# Substitutions in a nanobody against ribonuclease VapC

The surface this nanobody covers on the bacterial ribonuclease VapC is made of helices and adjoining loops, with aromatic and aliphatic side chains set among several arginines. Every structure and binding outcome here comes from computation, and none has been measured.

Target sequence: MLRAVIDTHALIWYLYGDSRLSLTARNFIEQVAEAGDQLAVSAITLAEMVYLGERERINPQTLERLIAEMASESTLLVEIPLNVAAVLTLKDVPRDIVPELPDRIITATAVSLKLPIITRDRKIQASAISVIW

Starting nanobody: QVQLVESGGGLVQAGGSLRLSCAASGSDYIIPMMGWYRQAPGKQRDFLAVITDRGNIDYADSVKGRFTISRDNAKNTAYLQMNSLKVEDTAVYYCAAPEPDDIVFDYWGQGTQVTVSS

In silico complex, binder last:
């Protein structure tokens, strides 16, 4: 069962065991894993990882770690493609609150799926969507 | 403002070893992630290794088994132990770290030269 959408920052911090991932978010992710449930990862997050790796701004093996986690027997992380439903939902994520398109797409995915979002982003926290942090 | 200073570079014969250090200063917190890159003349900068403050490590395939990354959190210092060095390891070696709230490497050192002779 999908329990939340995870944003790019939170996902990378989770994959690397980075201490910047909040305790609340880490505990939630671990509870989802223990329950045999899933977290949704937007395809735009994969695209961002490619872009940032090509720019030498993140560890380029980050995408490989994500793919390995999604292929694991646990299946905690599930890719969610950008589809028509998510695109139409962009209308419900105002550009003046969430101006960057990747963040808007991730937020719109959460709204479309009626799921909370795991994010530290203060702009998303100001929106009407439920946030885990 | 975080400043990174690499040291330990030099001239070494093929098959030899070097240990690089990257000291972070200007931070009142433990650097959450430290990475090593290198750049050979005329080439793009290559990722080598990364280590988090909790000890999670990744290596590029090209250096697995020969290079070992470690860190001392109390000193905010990362180390790169390089063994079985080859001529193709000749490069400027850079240390990198992110800003506290960012996933991208924002801080880079000036680099230290490693030259491997045959």
């Amino acid at each position: 069962m999908l329990r939340a959408v995870i944003d790019t920052h939170a996902l990378i911090w989770y994959l690397y065991g980075d201490s910047r991932l909040s305790l609340t978010a880490r505990n939630f992710i671990e509870q989802v894993a223990e329950a045999g449930d899933q977290l949704a990862v937007s395809a735009i997050t994969l695209a961002e990882m490619v872009y940032l790796g090509e720019r030498e701004r993140i560890n380029p093996q980050t995408l490989e770690r994500l793919i390995a986690e999604m292929a694991s027997e646990s299946t905690l992380l599930v890719e969610i493609p950008l589809n028509v439903a998510a695109v139409l939902t962009l209308k419900d994520v105002p550009r003046d609150i969430v101006p960057e398109l990747p963040d808007r797409i991730i937020t719109a995915t959460a709204v479309s799926l009626k799921l909370p979002i795991i994010t530290r982003d203060r702009k998303i926290q100001a929106s009407a969507i439920s946030v885990i942090w | 403002q975080v400043q990174l200073v690499e040291s330990g570079g030099g001239l070494v014969q093929a098959g030899g070893s070097l240990r690089l250090s990257c000291a972070a200063s200007g931070s009142d917190y433990i650097i959450p992630m430290m990475g090593w890159y290198r750049q050979a003349p005329g080439k793009q900068r290559d990722f080598l290794a990364v280590i988090t403050d909790r000890g999670n490590i990744d290596y590029a395939d090209s250096v697995k088994g020969r290079f070992t990354i470690s860190r001392d959190n109390a000193k905010n210092t990362a180390y790169l132990q390089m063994n079985s060095l080859k001529v193709e390891d000749t490069a400027v070696y850079y240390c990198a770290a992110p800003e506290p709230d960012d996933i991208v490497f924002d801080y880079w050192g000036q680099g230290t030269q490693v030259t491997v002779s045959s």

Residues are numbered sequentially along each chain, not by an antibody scheme. Each variant makes a single substitution in the incumbent, the best design so far, and is compared with it.

## Asp58Thr

The binder's Asp58, in CDR2, hydrogen-bonds to and packs against target Tyr16 and forms a salt bridge with Arg65. True or false: Asp58Thr binds less tightly than the incumbent?

Prediction: True, it binds less tightly. The variant has no reliable modelled pose. Threonine is shorter and uncharged, so losing the salt bridge is a likely cause.

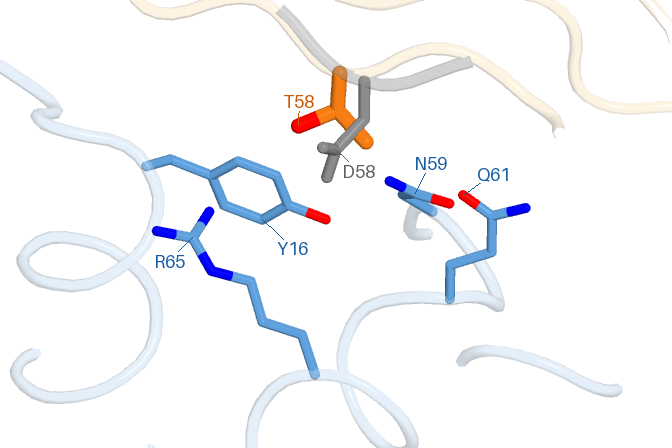
Asp58Thr, with the old side chain in gray, the new one in orange, and target Tyr16, Asn59, Gln61 and Arg65 in blue. The close-ups each come from a single predicted structure, whose polar contacts are dashed; some don't hold up in repeat predictions, and the text doesn't count them.

## Pro100Leu

In the binder's CDR3, Pro100 makes a backbone hydrogen bond to target Arg20. Would leucine here hurt binding?

Prediction: No, it likely has no real effect, and the incumbent stays. Leu100 keeps the bond and adds packing on Arg20, while binder Ala60 loses its backbone hydrogen bond to target Gln61. The changes may offset each other.

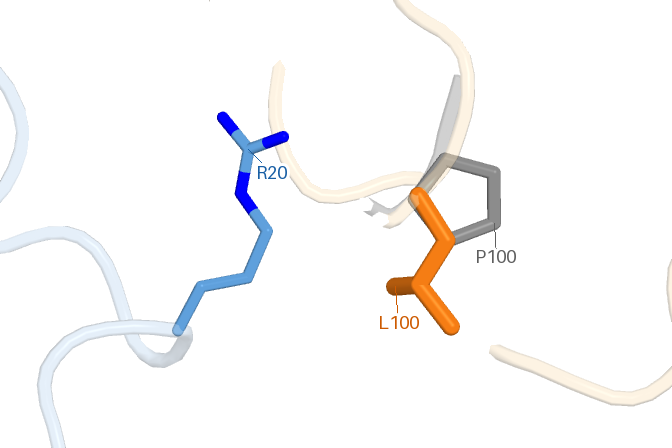
Pro100Leu beside target Arg20.

## Pro98Leu

The binder's Pro98, also in CDR3, only grazes target Arg20. Is Pro98Leu a gain, a loss or neutral for binding?

Prediction: Loss. The variant cannot be placed on the target with confidence. So slight a contact does not explain this, but proline's rigid ring may help hold CDR3 in shape.

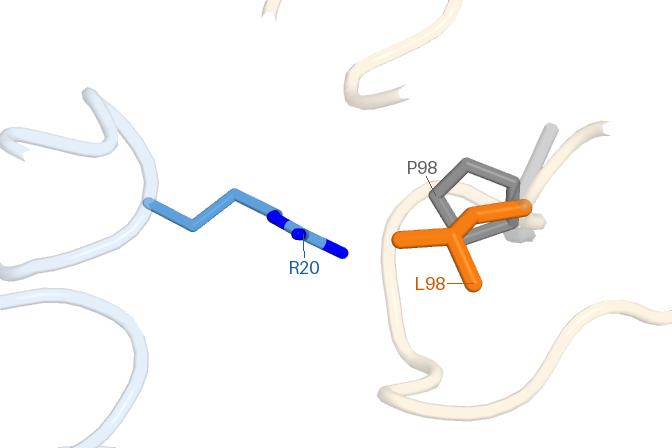
Pro98Leu with target Arg20.

## Pro32Leu

In CDR1, the binder's Pro32 rests against target Arg20. True or false: Pro32Leu weakens binding?

Prediction: True. No trustworthy binding arrangement emerges. Leucine is bulkier and frees the backbone, and either change could disturb the fit against Arg20.

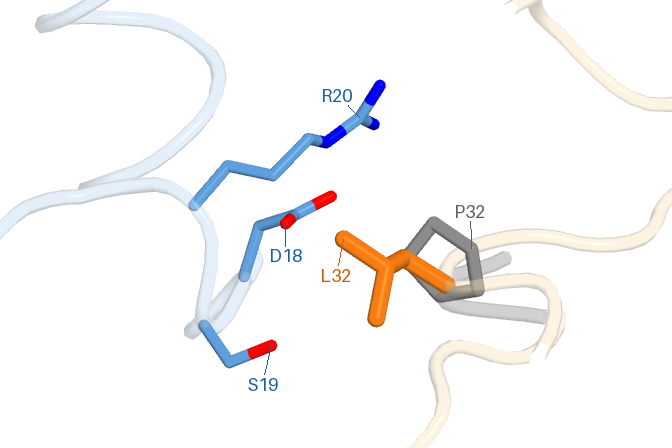
Pro32Leu near target Asp18, Ser19 and Arg20.

## Pro100Tyr

The binder still has Pro100, with its backbone hydrogen bond to target Arg20. Would tyrosine here hurt its hold on the target?

Prediction: No, it should help, and this variant becomes the incumbent. Tyr100 keeps the bond and packs on Arg20, although binder Ala60 loses its bond to target Gln61 and binder Ile103 stops packing on target Ile58. Leucine also packs on Arg20 without a predicted gain, so the advantage may lie in the aromatic ring, which suits arginine's flat, positive end.

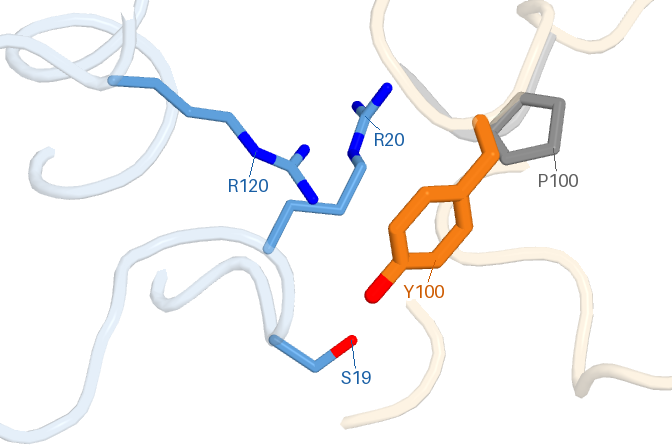
Pro100Tyr with target Ser19, Arg20 and Arg120.

## Phe105Trp

The binder's Phe105, in CDR3, makes a backbone-to-backbone hydrogen bond with target Arg57 and packs on Ile58. Does Phe105Trp count as a gain, a loss or neutral?

Prediction: Gain, and it is carried forward. Trp105 keeps both contacts and also packs on Arg57 and Asn59. Elsewhere, binder Phe47 gains packing on target Gln61, and binder Asp58 loses a hydrogen bond to target Asn59. The larger ring probably helps by covering more of this loop.

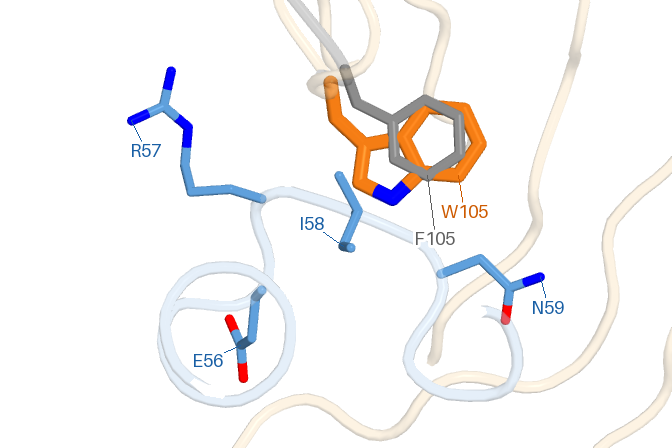
Phe105Trp against target Glu56, Arg57, Ile58 and Asn59.

## Ile103Gln

The binder's Ile103, in CDR3, nestles against His9, Ile12 and Trp13 on a target helix. True or false: Ile103Gln binds less tightly than the incumbent?

Prediction: True, and by a wide margin. The model finds no dependable pose. A polar amide is probably a poor replacement for hydrocarbon on this largely hydrophobic patch.

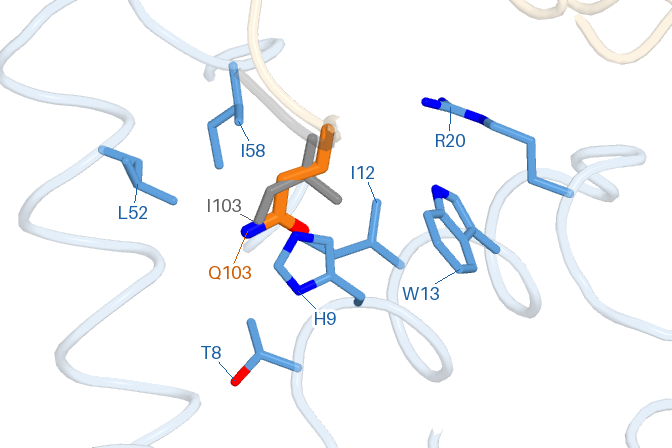
Ile103Gln among target Thr8, His9, Ile12, Trp13, Arg20, Leu52 and Ile58.

## Asp58Gly

In the incumbent, binder Asp58 packs on target Tyr16 and Gln61, hydrogen-bonds to Tyr16 and pairs with Arg65. Would glycine here hurt binding?

Prediction: Yes, it is expected to hurt. Gly58 only brushes Gln61 and Arg65. With no side chain, it offers neither the salt bridge nor the contacts with Tyr16, which probably accounts for the loss.

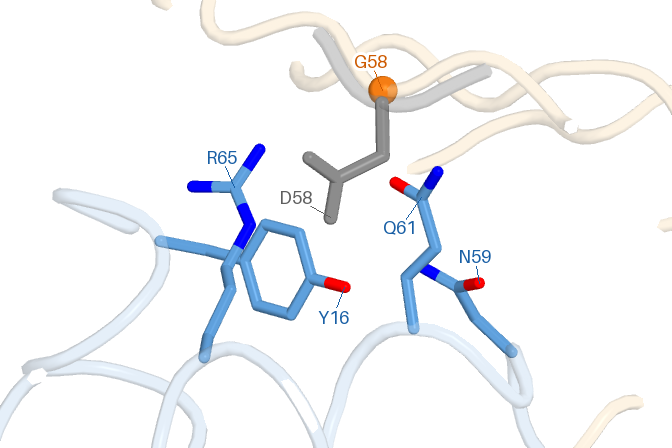
Asp58Gly with target Tyr16, Asn59, Gln61 and Arg65.

## Met33Trp

The binder's Met33, in CDR1, packs on target Tyr16. Is Met33Trp best labelled gain, loss or neutral?

Prediction: Neutral, so methionine stays. Trp33 packs on Ile12 as well as Tyr16 and hydrogen-bonds to Asp18. The contacts do not explain why these additions bring no predicted benefit.

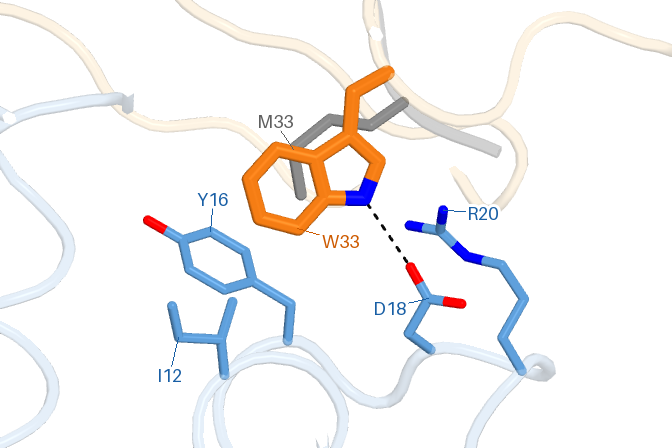
Met33Trp near target Ile12, Tyr16, Asp18 and Arg20.

## Ile103Thr

The binder's Ile103 lies against target His9, Ile12 and Trp13. True or false: threonine in its place weakens binding?

Prediction: True, it binds far less tightly. The modelled complex is too uncertain to show contacts. Threonine keeps isoleucine's branching but is smaller and more polar. Together with the glutamine result, this suggests that the patch needs a substantial nonpolar side chain.

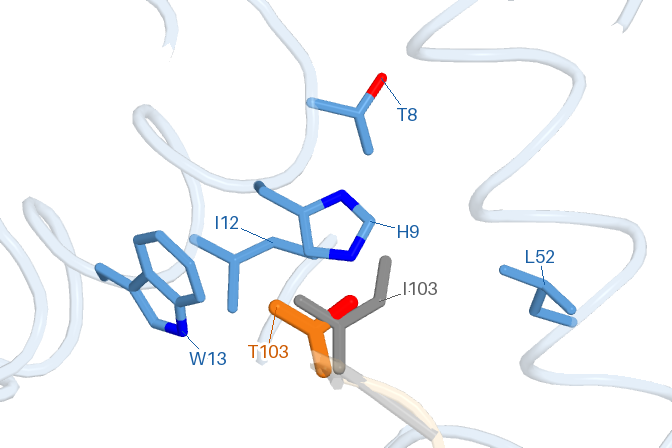
Ile103Thr with target Thr8, His9, Ile12, Trp13 and Leu52.

## Tyr59Arg

In CDR2, the binder's Tyr59 hydrogen-bonds through its backbone to target Gln61. Would arginine here hurt binding?

Prediction: No, little should change, and the incumbent stands. Arg59 makes only a glancing contact with Gln61, and binder Trp105 no longer packs on target Asn59. Neither the lost hydrogen bond nor that packing seems essential.

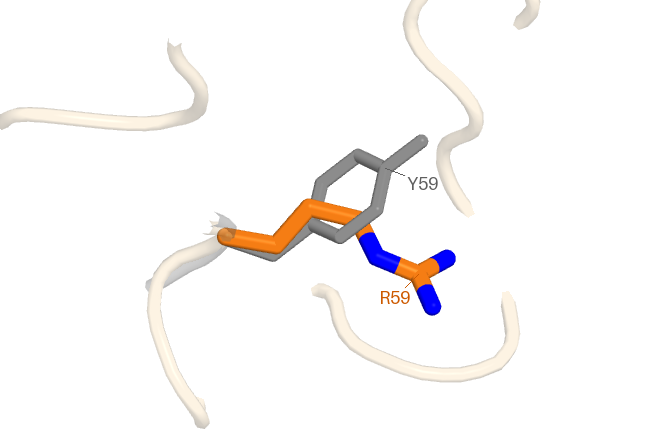
Tyr59Arg, with no target residue close enough to be drawn.

## Asp101Trp

The binder's Asp101, in CDR3, forms a salt bridge with target Arg120. Is Asp101Trp a gain, a loss or neutral?

Prediction: Gain, making this the new incumbent. Trp101 gives up the salt bridge and packs on both Arg20 and Arg120, while binder Trp105 loses its packing on target Asn59. A broad ring against these arginines may be worth more than a charge pair, which must compete with water.

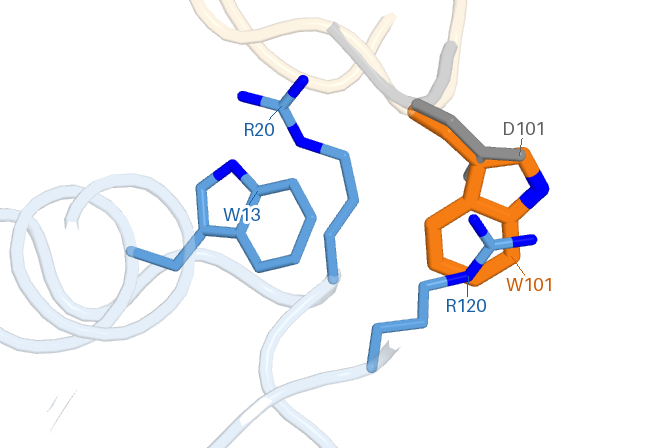
Asp101Trp with target Trp13, Arg20 and Arg120.

## Asp58Tyr

The binder's Asp58 still packs on target Tyr16 and Gln61, with a hydrogen bond to Tyr16 and a salt bridge to Arg65. True or false: Asp58Tyr binds less tightly than the incumbent?

Prediction: True. Tyr58 packs on Tyr16 and Arg65 and hydrogen-bonds to the Tyr16 backbone. However, binder Thr52 and Asn56 stop packing on Tyr16, and binder Ile57 loses its backbone hydrogen bond to Arg65. The ring may crowd its neighbors, and like threonine and glycine, it lacks the negative charge that this site appears to favor.

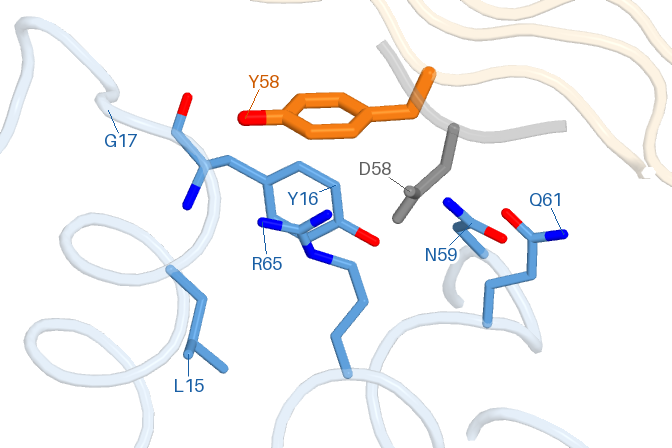
Asp58Tyr among target Leu15, Tyr16, Gly17, Asn59, Gln61 and Arg65.

## Asn56Thr

In the incumbent's CDR2, Asn56 packs on target Tyr16. Would threonine here hurt binding?

Prediction: No, it should actually help, and the substitution is kept. Thr56 retains the packing and hydrogen-bonds to the Tyr16 backbone, a contact that Asn56 makes in the starting design but not in the incumbent. The compact, branched side chain may hold that bond more readily.

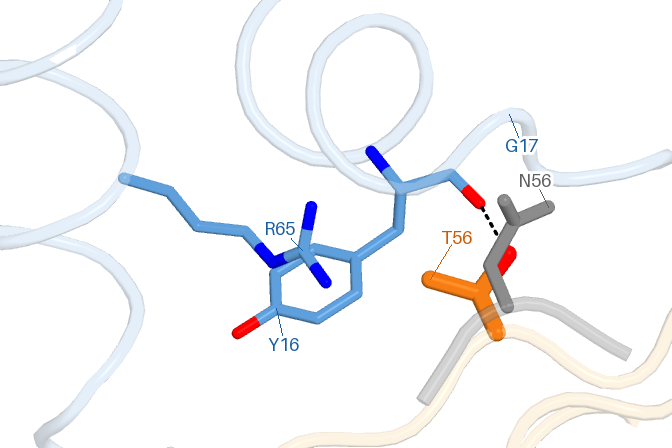
Asn56Thr beside target Tyr16, Gly17 and Arg65.

## Tyr59Phe

The binder's Tyr59 meets target Gln61 through a backbone hydrogen bond. Does Tyr59Phe rate as a gain, a loss or neutral?

Prediction: Neutral, so tyrosine stays. Phe59 keeps the bond, which does not involve the missing hydroxyl. As with arginine, the identity of this side chain seems to matter little.

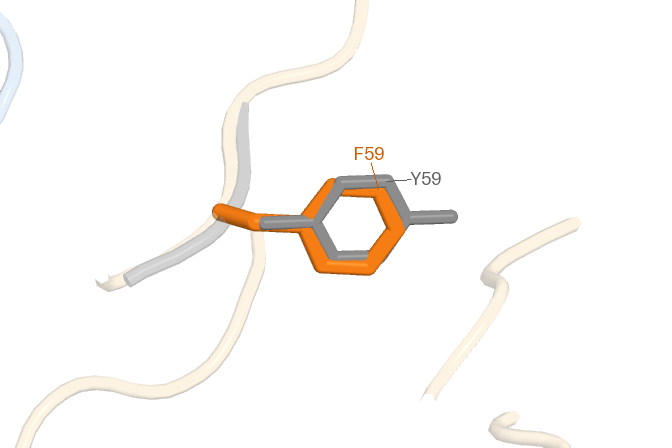
Tyr59Phe, with no target residue near enough to be shown.

## The best design

The best design overall combines Pro100Tyr, Phe105Trp, Asp101Trp and Asn56Thr. It is predicted to bind far better than the starting nanobody, and its interface is modelled with confidence.

Final nanobody: QVQLVESGGGLVQAGGSLRLSCAASGSDYIIPMMGWYRQAPGKQRDFLAVITDRGTIDYADSVKGRFTISRDNAKNTAYLQMNSLKVEDTAVYYCAAPEYWDIVWDYWGQGTQVTVSS

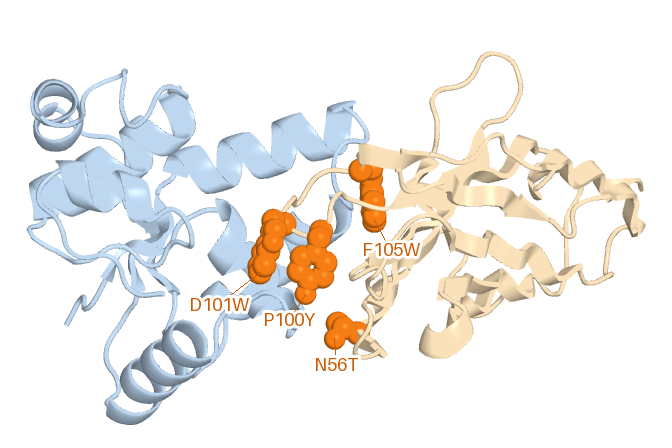
The whole final complex, with the target in pale blue, the binder in pale orange and the side chains that differ from the start as orange spheres.

## What does this target want from a binder?

The predictions favor a hydrophobic anchor with aromatic neighbors in CDR3. Binder Ile103 covers target His9, Ile12 and Trp13. Around it, the preferred residues are Tyr100 against target Arg20, Trp101 against Arg20 and Arg120, and Trp105 against Arg57 and Ile58.

In CDR2, they favor small polar side chains: binder Thr56 against target Tyr16, and binder Asp58 engaging both Tyr16 and Arg65. A ring thus seems to suit some arginines, while Arg65 appears better served by aspartate. The binder's framework residues Tyr37, Arg45 and Phe47 also contact the target stretch from Glu56 to Gln61, though no variant tests them.

The predictions argue against polar replacements for binder Ile103, against giving up Asp58, and against leucine in place of Pro32 or Pro98. Binder positions 33 and 59 tolerate the substitutions tried but offer no predicted gain, and the results for Trp33 and Leu100 show that extra contacts alone need not improve a design.